# Substitutions at a nanobody interface

The target is a gamma-butyrobetaine hydroxylase-like N-terminal domain-containing protein from Planctomycetota. Its binding site consists mostly of strands, where hydrophobic and charged side chains lie together.

Target: MSDCRPLAIRRCRDGGIEIDWSDGTQSVYSPQFLRDACPCATCREKRTVPTETNPLQVLQPSDVVEMAVSAMEPVGQYAYKIFFSDGHDSGIYTLEYLHELG

Starting nanobody: DVQLVESGGGLVQPGGSLRLSCAASGRTVSDLTMGWFRQAPGKEREFVVAINKYGGIEDAVSLEGRFTISRDNAKNTVYLQINSLRPEDTAVYYCASFESTNVFISTDPEEYDYWGQGTLVTVSS

The predicted pose of the binder on its target:
Amino acid sequence: MSDCRPLAIRRCRDGGIEIDWSDGTQSVYSPQFLRDACPCATCREKRTVPTETNPLQVLQPSDVVEMAVSAMEPVGQYAYKIFFSDGHDSGIYTLEYLHELG
Amino acid sequence: DVQLVESGGGLVQPGGSLRLSCAASGRTVSDLTMGWFRQAPGKEREFVVAINKYGGIEDAVSLEGRFTISRDNAKNTVYLQINSLRPEDTAVYYCASFESTNVFISTDPEEYDYWGQGTLVTVSS
Repeated sequence: MSDCRPLAIRRCRDGGIEIDWSDGTQSVYSPQFLRDACPCATCREKRTVPTETNPLQVLQPSDVVEMAVSAMEPVGQYAYKIFFSDGHDSGIYTLEYLHELG
Repeated sequence: DVQLVESGGGLVQPGGSLRLSCAASGRTVSDLTMGWFRQAPGKEREFVVAINKYGGIEDAVSLEGRFTISRDNAKNTVYLQINSLRPEDTAVYYCASFESTNVFISTDPEEYDYWGQGTLVTVSS
């Protein structure tokens, strides 16, 4: 098997992405899943610290964030920077990481 | 400072094929998102197909894969291959471009900075 590389990257209707890989597999990612898996240092730190905040019954419809991937840019030959609708853009997703997530 | 010149339009019969060319100058086509739009009489400009600097392609689903873009970097030219022509394909076809680092290709004509003069394709009824 050759190194896994994306042959096609498409935006999904839900704002996520779909990747066809060179090994014949296909990965589909919801935007929230990708956002939750962001590999930047800040997001990794948040995943390892339990949240004690309990925002009991947050009743603010205007706070509903419709998560979407707004853009993707190559970083070198082996990663992508992914931009999200909440303004987060600090995650560098390697091809290997993306393939493992899918 | 990008100039785009379309050619290859003309009169064709239904079921025929045609290849349009868009010769670029001022910038290298492989550094741009290059796209094709069309405008039929009395209608709004419609996205057809585009290719980004990474080789990714976006096409309009409504056109059922009958329109194929290709790029010749040595000639600094992009092509639109139109197959299985129908009378409703009659339109002025425009080459357009803009600079972008985004993997995703905009289908919004307002995002395109540079436009050619257009070339008329007429499909007889």

All structures and binding effects here are computed, not measured. Numbering is sequential along each chain. Every substitution is made in the binder, and each trial is compared with the parent, the best design so far. Binder positions 54 to 58 lie in the CDR2 loop, and 101 to 106 in CDR3.

## Trial 1

Gly56 makes no steady contact with the target. Would Gly56 to Asn leave predicted binding unaffected?

Yes, essentially. The asparagine only grazes target Ile9, probably too lightly to matter. The parent stays.

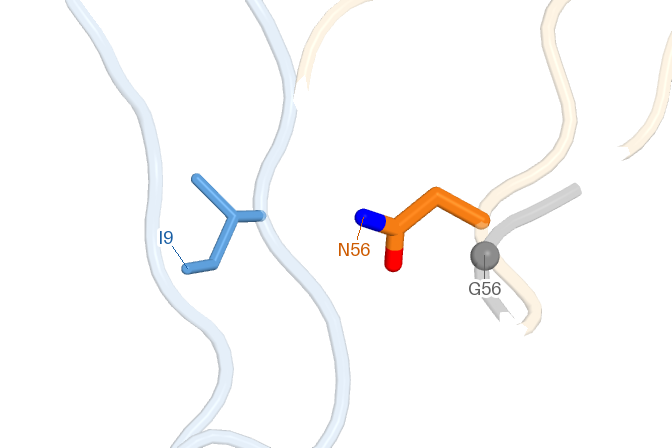
Gly56 to Asn near Ile9, with the old side chain gray, the new one orange and the target blue. Each close-up shows one of several predicted models, with close polar atoms joined by dashes; the description keeps to bonds found in a majority of the models.

## Trial 2

Asn102 rests on target Ala71 and hydrogen-bonds to the Met72 backbone. Val103 packs against target Ile9, Met72 and Tyr80 and pairs its backbone with Met72. Could Asn102 to Val with Val103 to Thr cost the binder some grip?

Yes, the predicted grip loosens sharply, and no reliable pose emerges. Valine cannot make a side-chain hydrogen bond, and threonine brings a hydroxyl to a hydrophobic patch. Either could be responsible, and neither is kept.

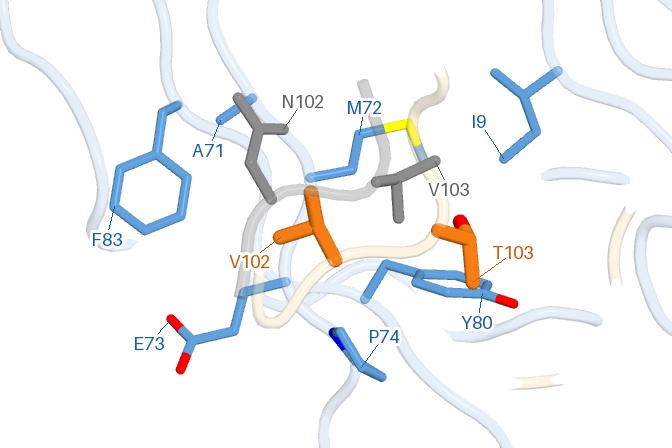
Asn102 to Val and Val103 to Thr near target Ile9, Ala71, Met72 and Tyr80.

## Trial 3

Thr101 touches and hydrogen-bonds to target Glu73, while Asn102 bonds to the target's Met72 backbone. Is Thr101 to Ile with Asn102 to Leu affinity-enhancing, affinity-reducing or neutral?

It is predicted to be strongly affinity-reducing, with the binder's placement uncertain. Both new side chains are nonpolar, so lost hydrogen bonds are a plausible cause. The parent stays.

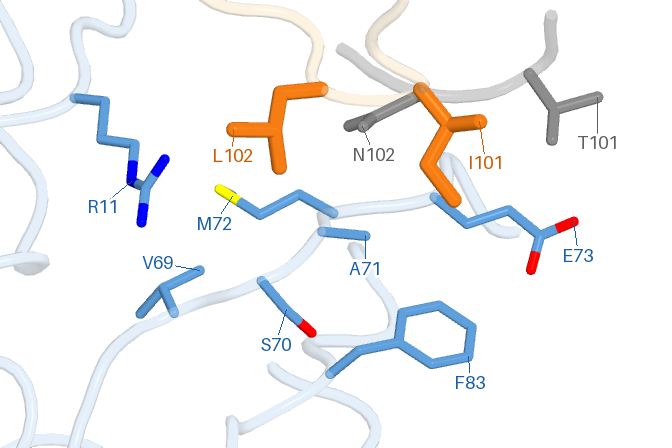
Thr101 to Ile and Asn102 to Leu near target Ala71, Met72 and Glu73.

## Trial 4

Tyr54 lies against target Pro74, and Asn102 against target Ala71 and Met72. What does Tyr54 to Asp with Asn102 to Ser do to affinity?

It lowers predicted affinity greatly and leaves the pose in doubt. Aspartate lacks a ring to cover the proline, and serine may be too short to replace asparagine. Both are dropped.

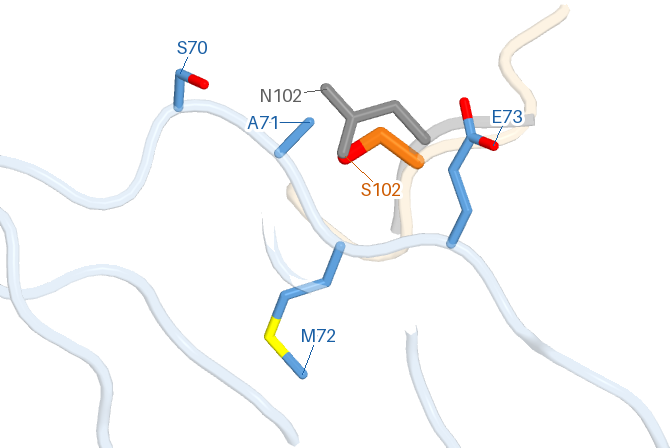
Asn102 to Ser near target Ala71 and Met72.

## Trial 5

Tyr54 and Thr101 contact target Pro74 and Glu73, respectively. Does Tyr54 to Asp with Thr101 to Val improve complementarity?

No, predicted binding is far worse, without a dependable pose. Valine keeps threonine's shape but lacks its hydroxyl, which may compound the loss of the tyrosine ring. The parent stays.

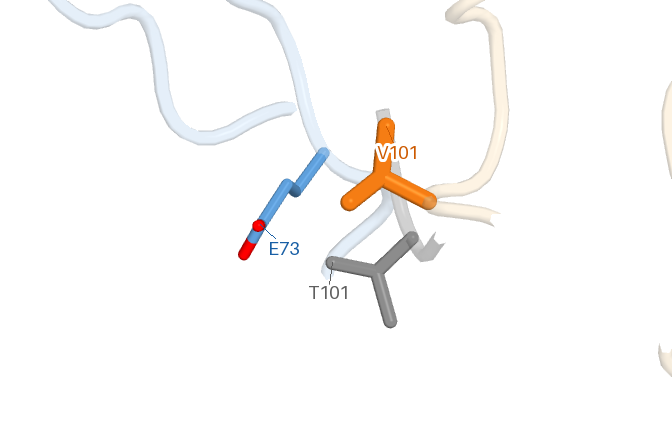
Thr101 to Val near target Glu73, with the variant overlaid on the parent's pose.

## Trial 6

Phe104 sits among target Arg11, Ile17, Val69, Ala71 and Met72, and Thr101 bonds to target Glu73. Would Thr101 to Val with Phe104 to Gly leave binding unaffected?

No, predicted binding drops steeply, and the model cannot place the binder confidently. Glycine would leave a largely hydrophobic pocket empty, though its effect cannot be separated from valine's. Neither is kept.

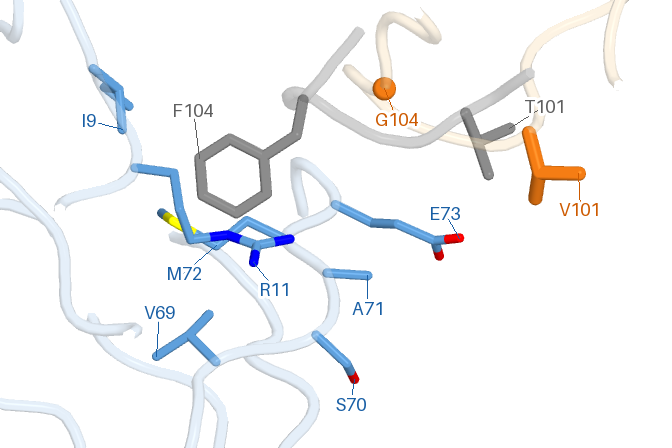
Thr101 to Val and Phe104 to Gly near target Arg11, Met72 and Glu73, overlaid on the parent's pose.

## Trial 7

Gly56 has no steady partner, and Thr101 hydrogen-bonds to target Glu73. Could Gly56 to Asn with Thr101 to Arg loosen the grip?

No, the predicted grip tightens. Arg101 forms a salt bridge with target Glu73 and a hydrogen bond to the Pro74 backbone. Nearby, Phe104 gains target Arg10 and Val103 loses target Ile9. Asn56 makes no steady contact and was neutral alone, so the charge pairing probably explains the gain. Both substitutions enter the parent.

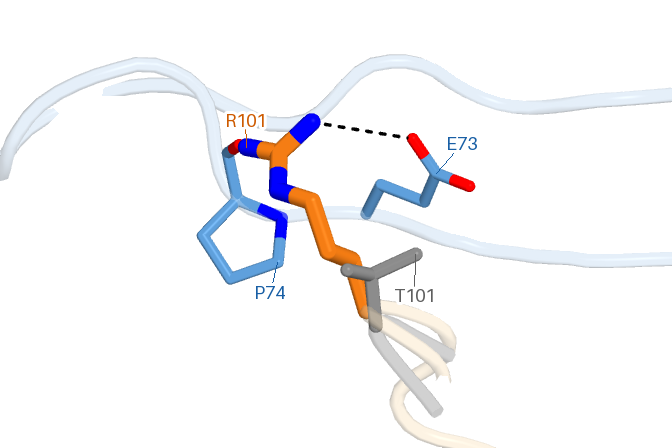
Thr101 to Arg near target Glu73 and Pro74.

## Trial 8

Asn102 still touches target Ala71 and bonds to the Met72 backbone. Does Asn102 to Phe enhance affinity, reduce it or leave it alone?

It reduces predicted affinity. The ring spreads over target Arg11, Val69, Ser70, Ala71 and Met72, but the hydrogen bond disappears. Broader packing apparently cannot replace that bond, and Asn102 stays.

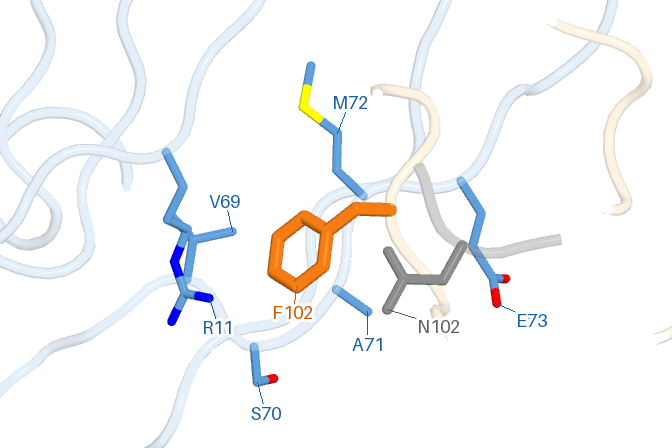
Asn102 to Phe near target Arg11, Val69, Ser70, Ala71 and Met72.

## Trial 9

Asn56 has no steady contact, while Arg101 engages target Glu73 and Pro74. What does Asn56 to Tyr with Arg101 to Asp do to affinity?

It lowers predicted affinity. Tyr56 just brushes target Ile9, and Asp101 puts a negative charge beside target Glu73. Repulsion in place of a salt bridge is a likely cause, though the tyrosine may contribute. The parent stays.

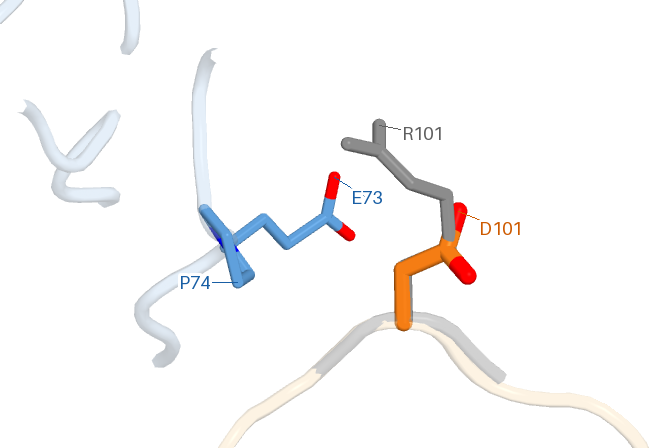
Arg101 to Asp near target Glu73 and Pro74.

## Trial 10

Phe104 now contacts target Ile9, Arg10, Arg11, Ile17, Ala71 and Met72, while Ser106 has no steady partner. Does Phe104 to Leu with Ser106 to Asn improve complementarity?

Yes, predicted binding improves. Leu104 keeps target Arg11, Ile17, Ala71 and Met72, and Asn106 hydrogen-bonds to Arg11. Binder Asn56 and Glu58 gain hydrogen bonds to the backbone of target Ile9 and Arg11, respectively, and Val103 regains Ile9. The smaller leucine may let CDR2 approach this strand, but the credit belongs to the pair. Both are carried forward.

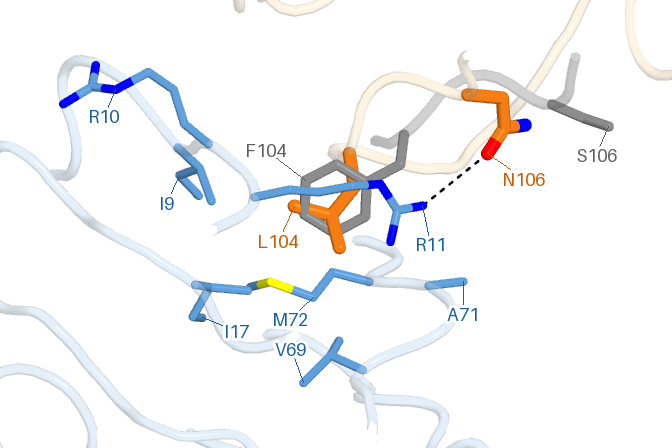
Phe104 to Leu and Ser106 to Asn near target Arg11, Ile17, Ala71 and Met72.

## Trial 11

Ile105 hydrogen-bonds through its backbone to target Arg11. Would Ile105 to Val leave binding unaffected?

No, predicted binding rises. Valine makes the same backbone bond, so the contacts do not explain the gain. Val105 joins the parent.

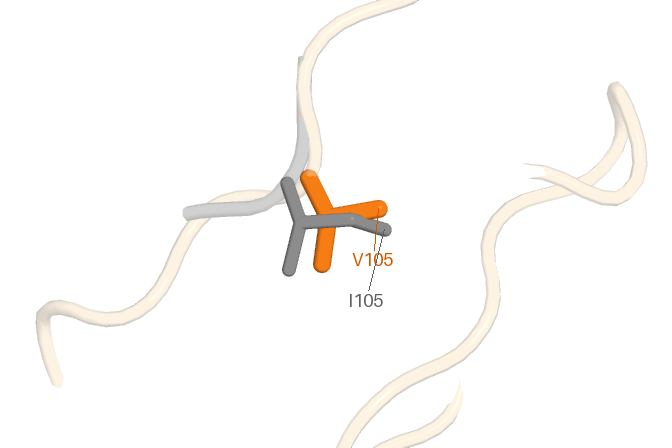
Ile105 to Val, with no target residue close enough to show.

## Trial 12

Asn56 now rests on target Ile9 and hydrogen-bonds to its backbone. Could Asn56 to Lys cost the binder some grip?

Yes, the predicted grip loosens greatly. Lysine finds no steady contact, binder Tyr54 leaves target Pro74, and binder Glu58 leaves target Arg11. A long, positive side chain near an arginine-bearing strand may dislodge CDR2. Asn56 stays.

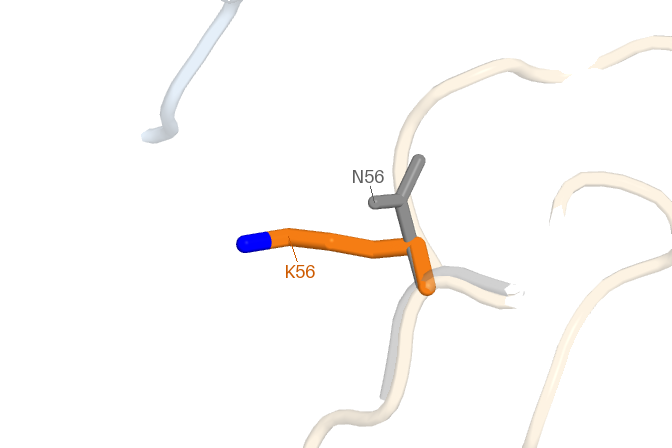
Asn56 to Lys, with the parent overlaid on the new pose and no target residue close enough to show.

## Trial 13

Tyr54 covers target Pro74, and Leu104 sits among target Arg11, Ile17, Ala71 and Met72. Is Tyr54 to Phe with Leu104 to Phe affinity-enhancing, affinity-reducing or neutral?

It is predicted to be affinity-reducing. Phe54 keeps target Pro74, and Phe104 adds target Ile9 and Arg10, but binder Asn56 and Glu58 lose their hydrogen bonds to the target backbone. This mirrors trial 10 and suggests that a ring at 104 obstructs CDR2, although the missing hydroxyl at 54 could also matter. The parent stays.

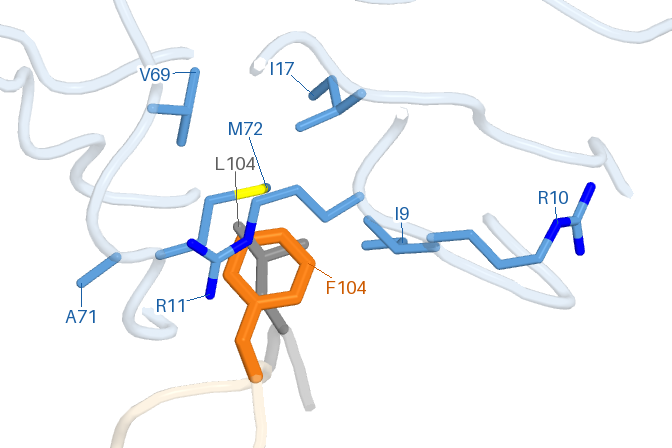
Leu104 to Phe near target Ile9, Arg10, Arg11, Ile17 and Met72.

## Trial 14

Val103 pairs its backbone with target Met72 and packs against Met72, Pro74 and Tyr80. Tyr54 also touches target Pro74. What does Tyr54 to His with Val103 to Ile do to affinity?

It lowers predicted affinity sharply. Ile103 keeps valine's contacts and adds target Ile9, but His54 scarcely reaches Pro74. Binder Asn56 loses target Ile9, and binder Glu58 stops packing against target Arg11. Either the smaller ring or the extra bulk at 103 might unseat CDR2. Neither is kept.

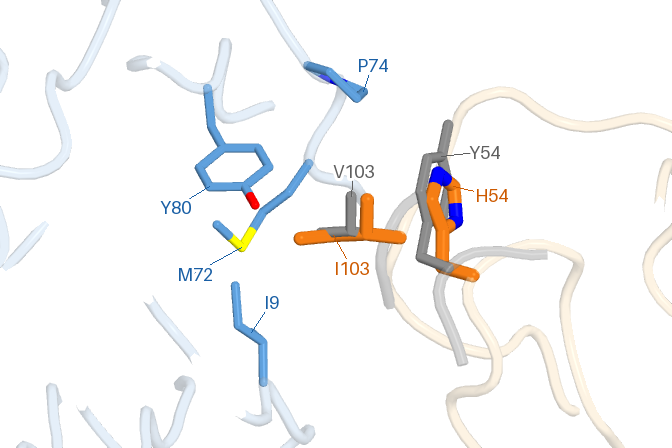
Tyr54 to His and Val103 to Ile near target Ile9, Met72, Pro74 and Tyr80.

## Trial 15

Glu58 lies against target Arg11 and hydrogen-bonds to its backbone. Does Glu58 to Arg improve complementarity?

No, predicted binding becomes much worse. Arg58 brings a positive charge close to target Arg11, binder Val105 loses its bond to that residue, and binder Asn56 stops packing against target Ile9. Repulsion probably disturbs both loops. Glu58 stays.

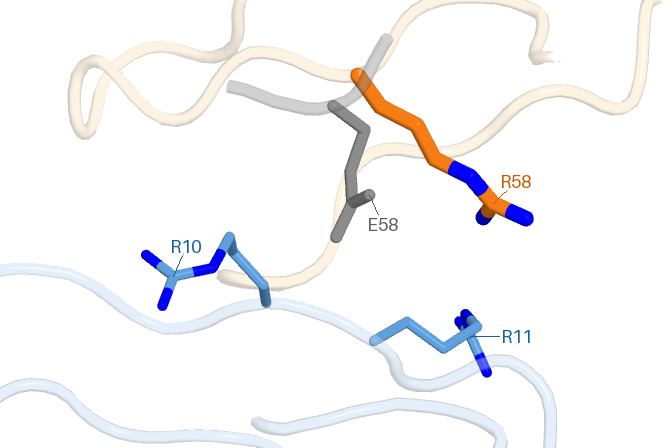
Glu58 to Arg near target Arg10 and Arg11.

## Trial 16

Asn56 touches target Ile9 and bonds to its backbone, while Val103 contacts target Met72, Pro74 and Tyr80. Would Asn56 to Tyr with Val103 to Leu leave binding unaffected?

No, predicted binding drops. Tyr56 rests on target Ala8 and Ile9 and hydrogen-bonds to the backbone of Pro6 instead of Ile9. Leu103 keeps valine's contacts and adds target Ile9 and Glu73. The larger side chains touch more but may fit less well, and their effects cannot be separated. The parent stays.

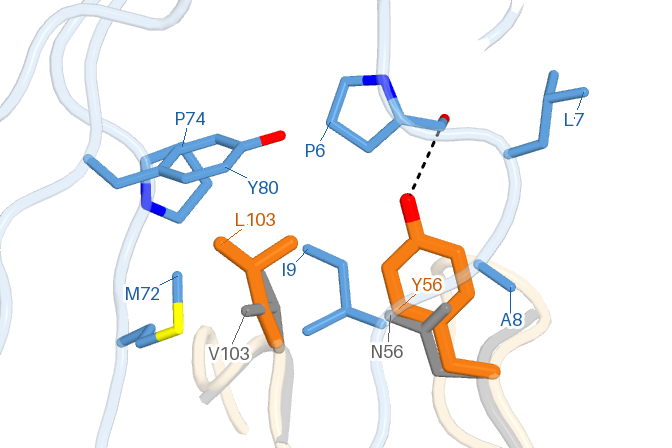
Asn56 to Tyr and Val103 to Leu near target Pro6, Ala8, Ile9, Met72 and Tyr80.

## What the target wants

The best design comes from trial 11 and carries Gly56 to Asn, Thr101 to Arg, Phe104 to Leu, Ile105 to Val and Ser106 to Asn. It is predicted to bind far better than the start, with a confidently modelled interface.

Final nanobody: DVQLVESGGGLVQPGGSLRLSCAASGRTVSDLTMGWFRQAPGKEREFVVAINKYGNIEDAVSLEGRFTISRDNAKNTVYLQINSLRPEDTAVYYCASFESRNVLVNTDPEEYDYWGQGTLVTVSS

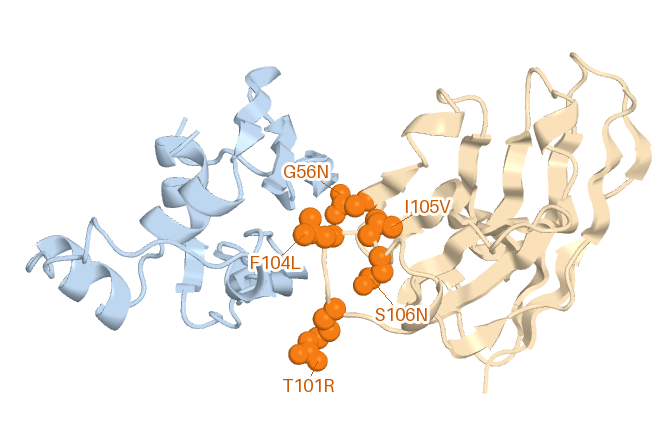
The final complex, with the target pale blue, the binder pale orange and the substituted side chains as orange spheres.

Along the target strand from Ala71 to Pro74, the predictions favor a positive Arg101 opposite Glu73, a hydrogen-bonding Asn102 and a compact Val103 paired with the Met72 backbone. They also favor Tyr54 over target Pro74 and a medium-sized hydrophobic Leu104 between target Ile17 and Met72. The preferences at 54, 103 and 104 rest on paired substitutions and are less certain.

Along the other target strand, they favor a small, polar Asn56 and an acidic Glu58, bonded to the backbone of Ile9 and Arg11, with the Val105 backbone also holding Arg11. Asn106 is retained, but its hydrogen bond does not persist in the final model.

The predictions argue against placing like charges beside target Glu73 or Arg11, removing the hydrogen bond at binder position 102, and adding bulk that gains contacts at the expense of CDR2's bonds to the target backbone.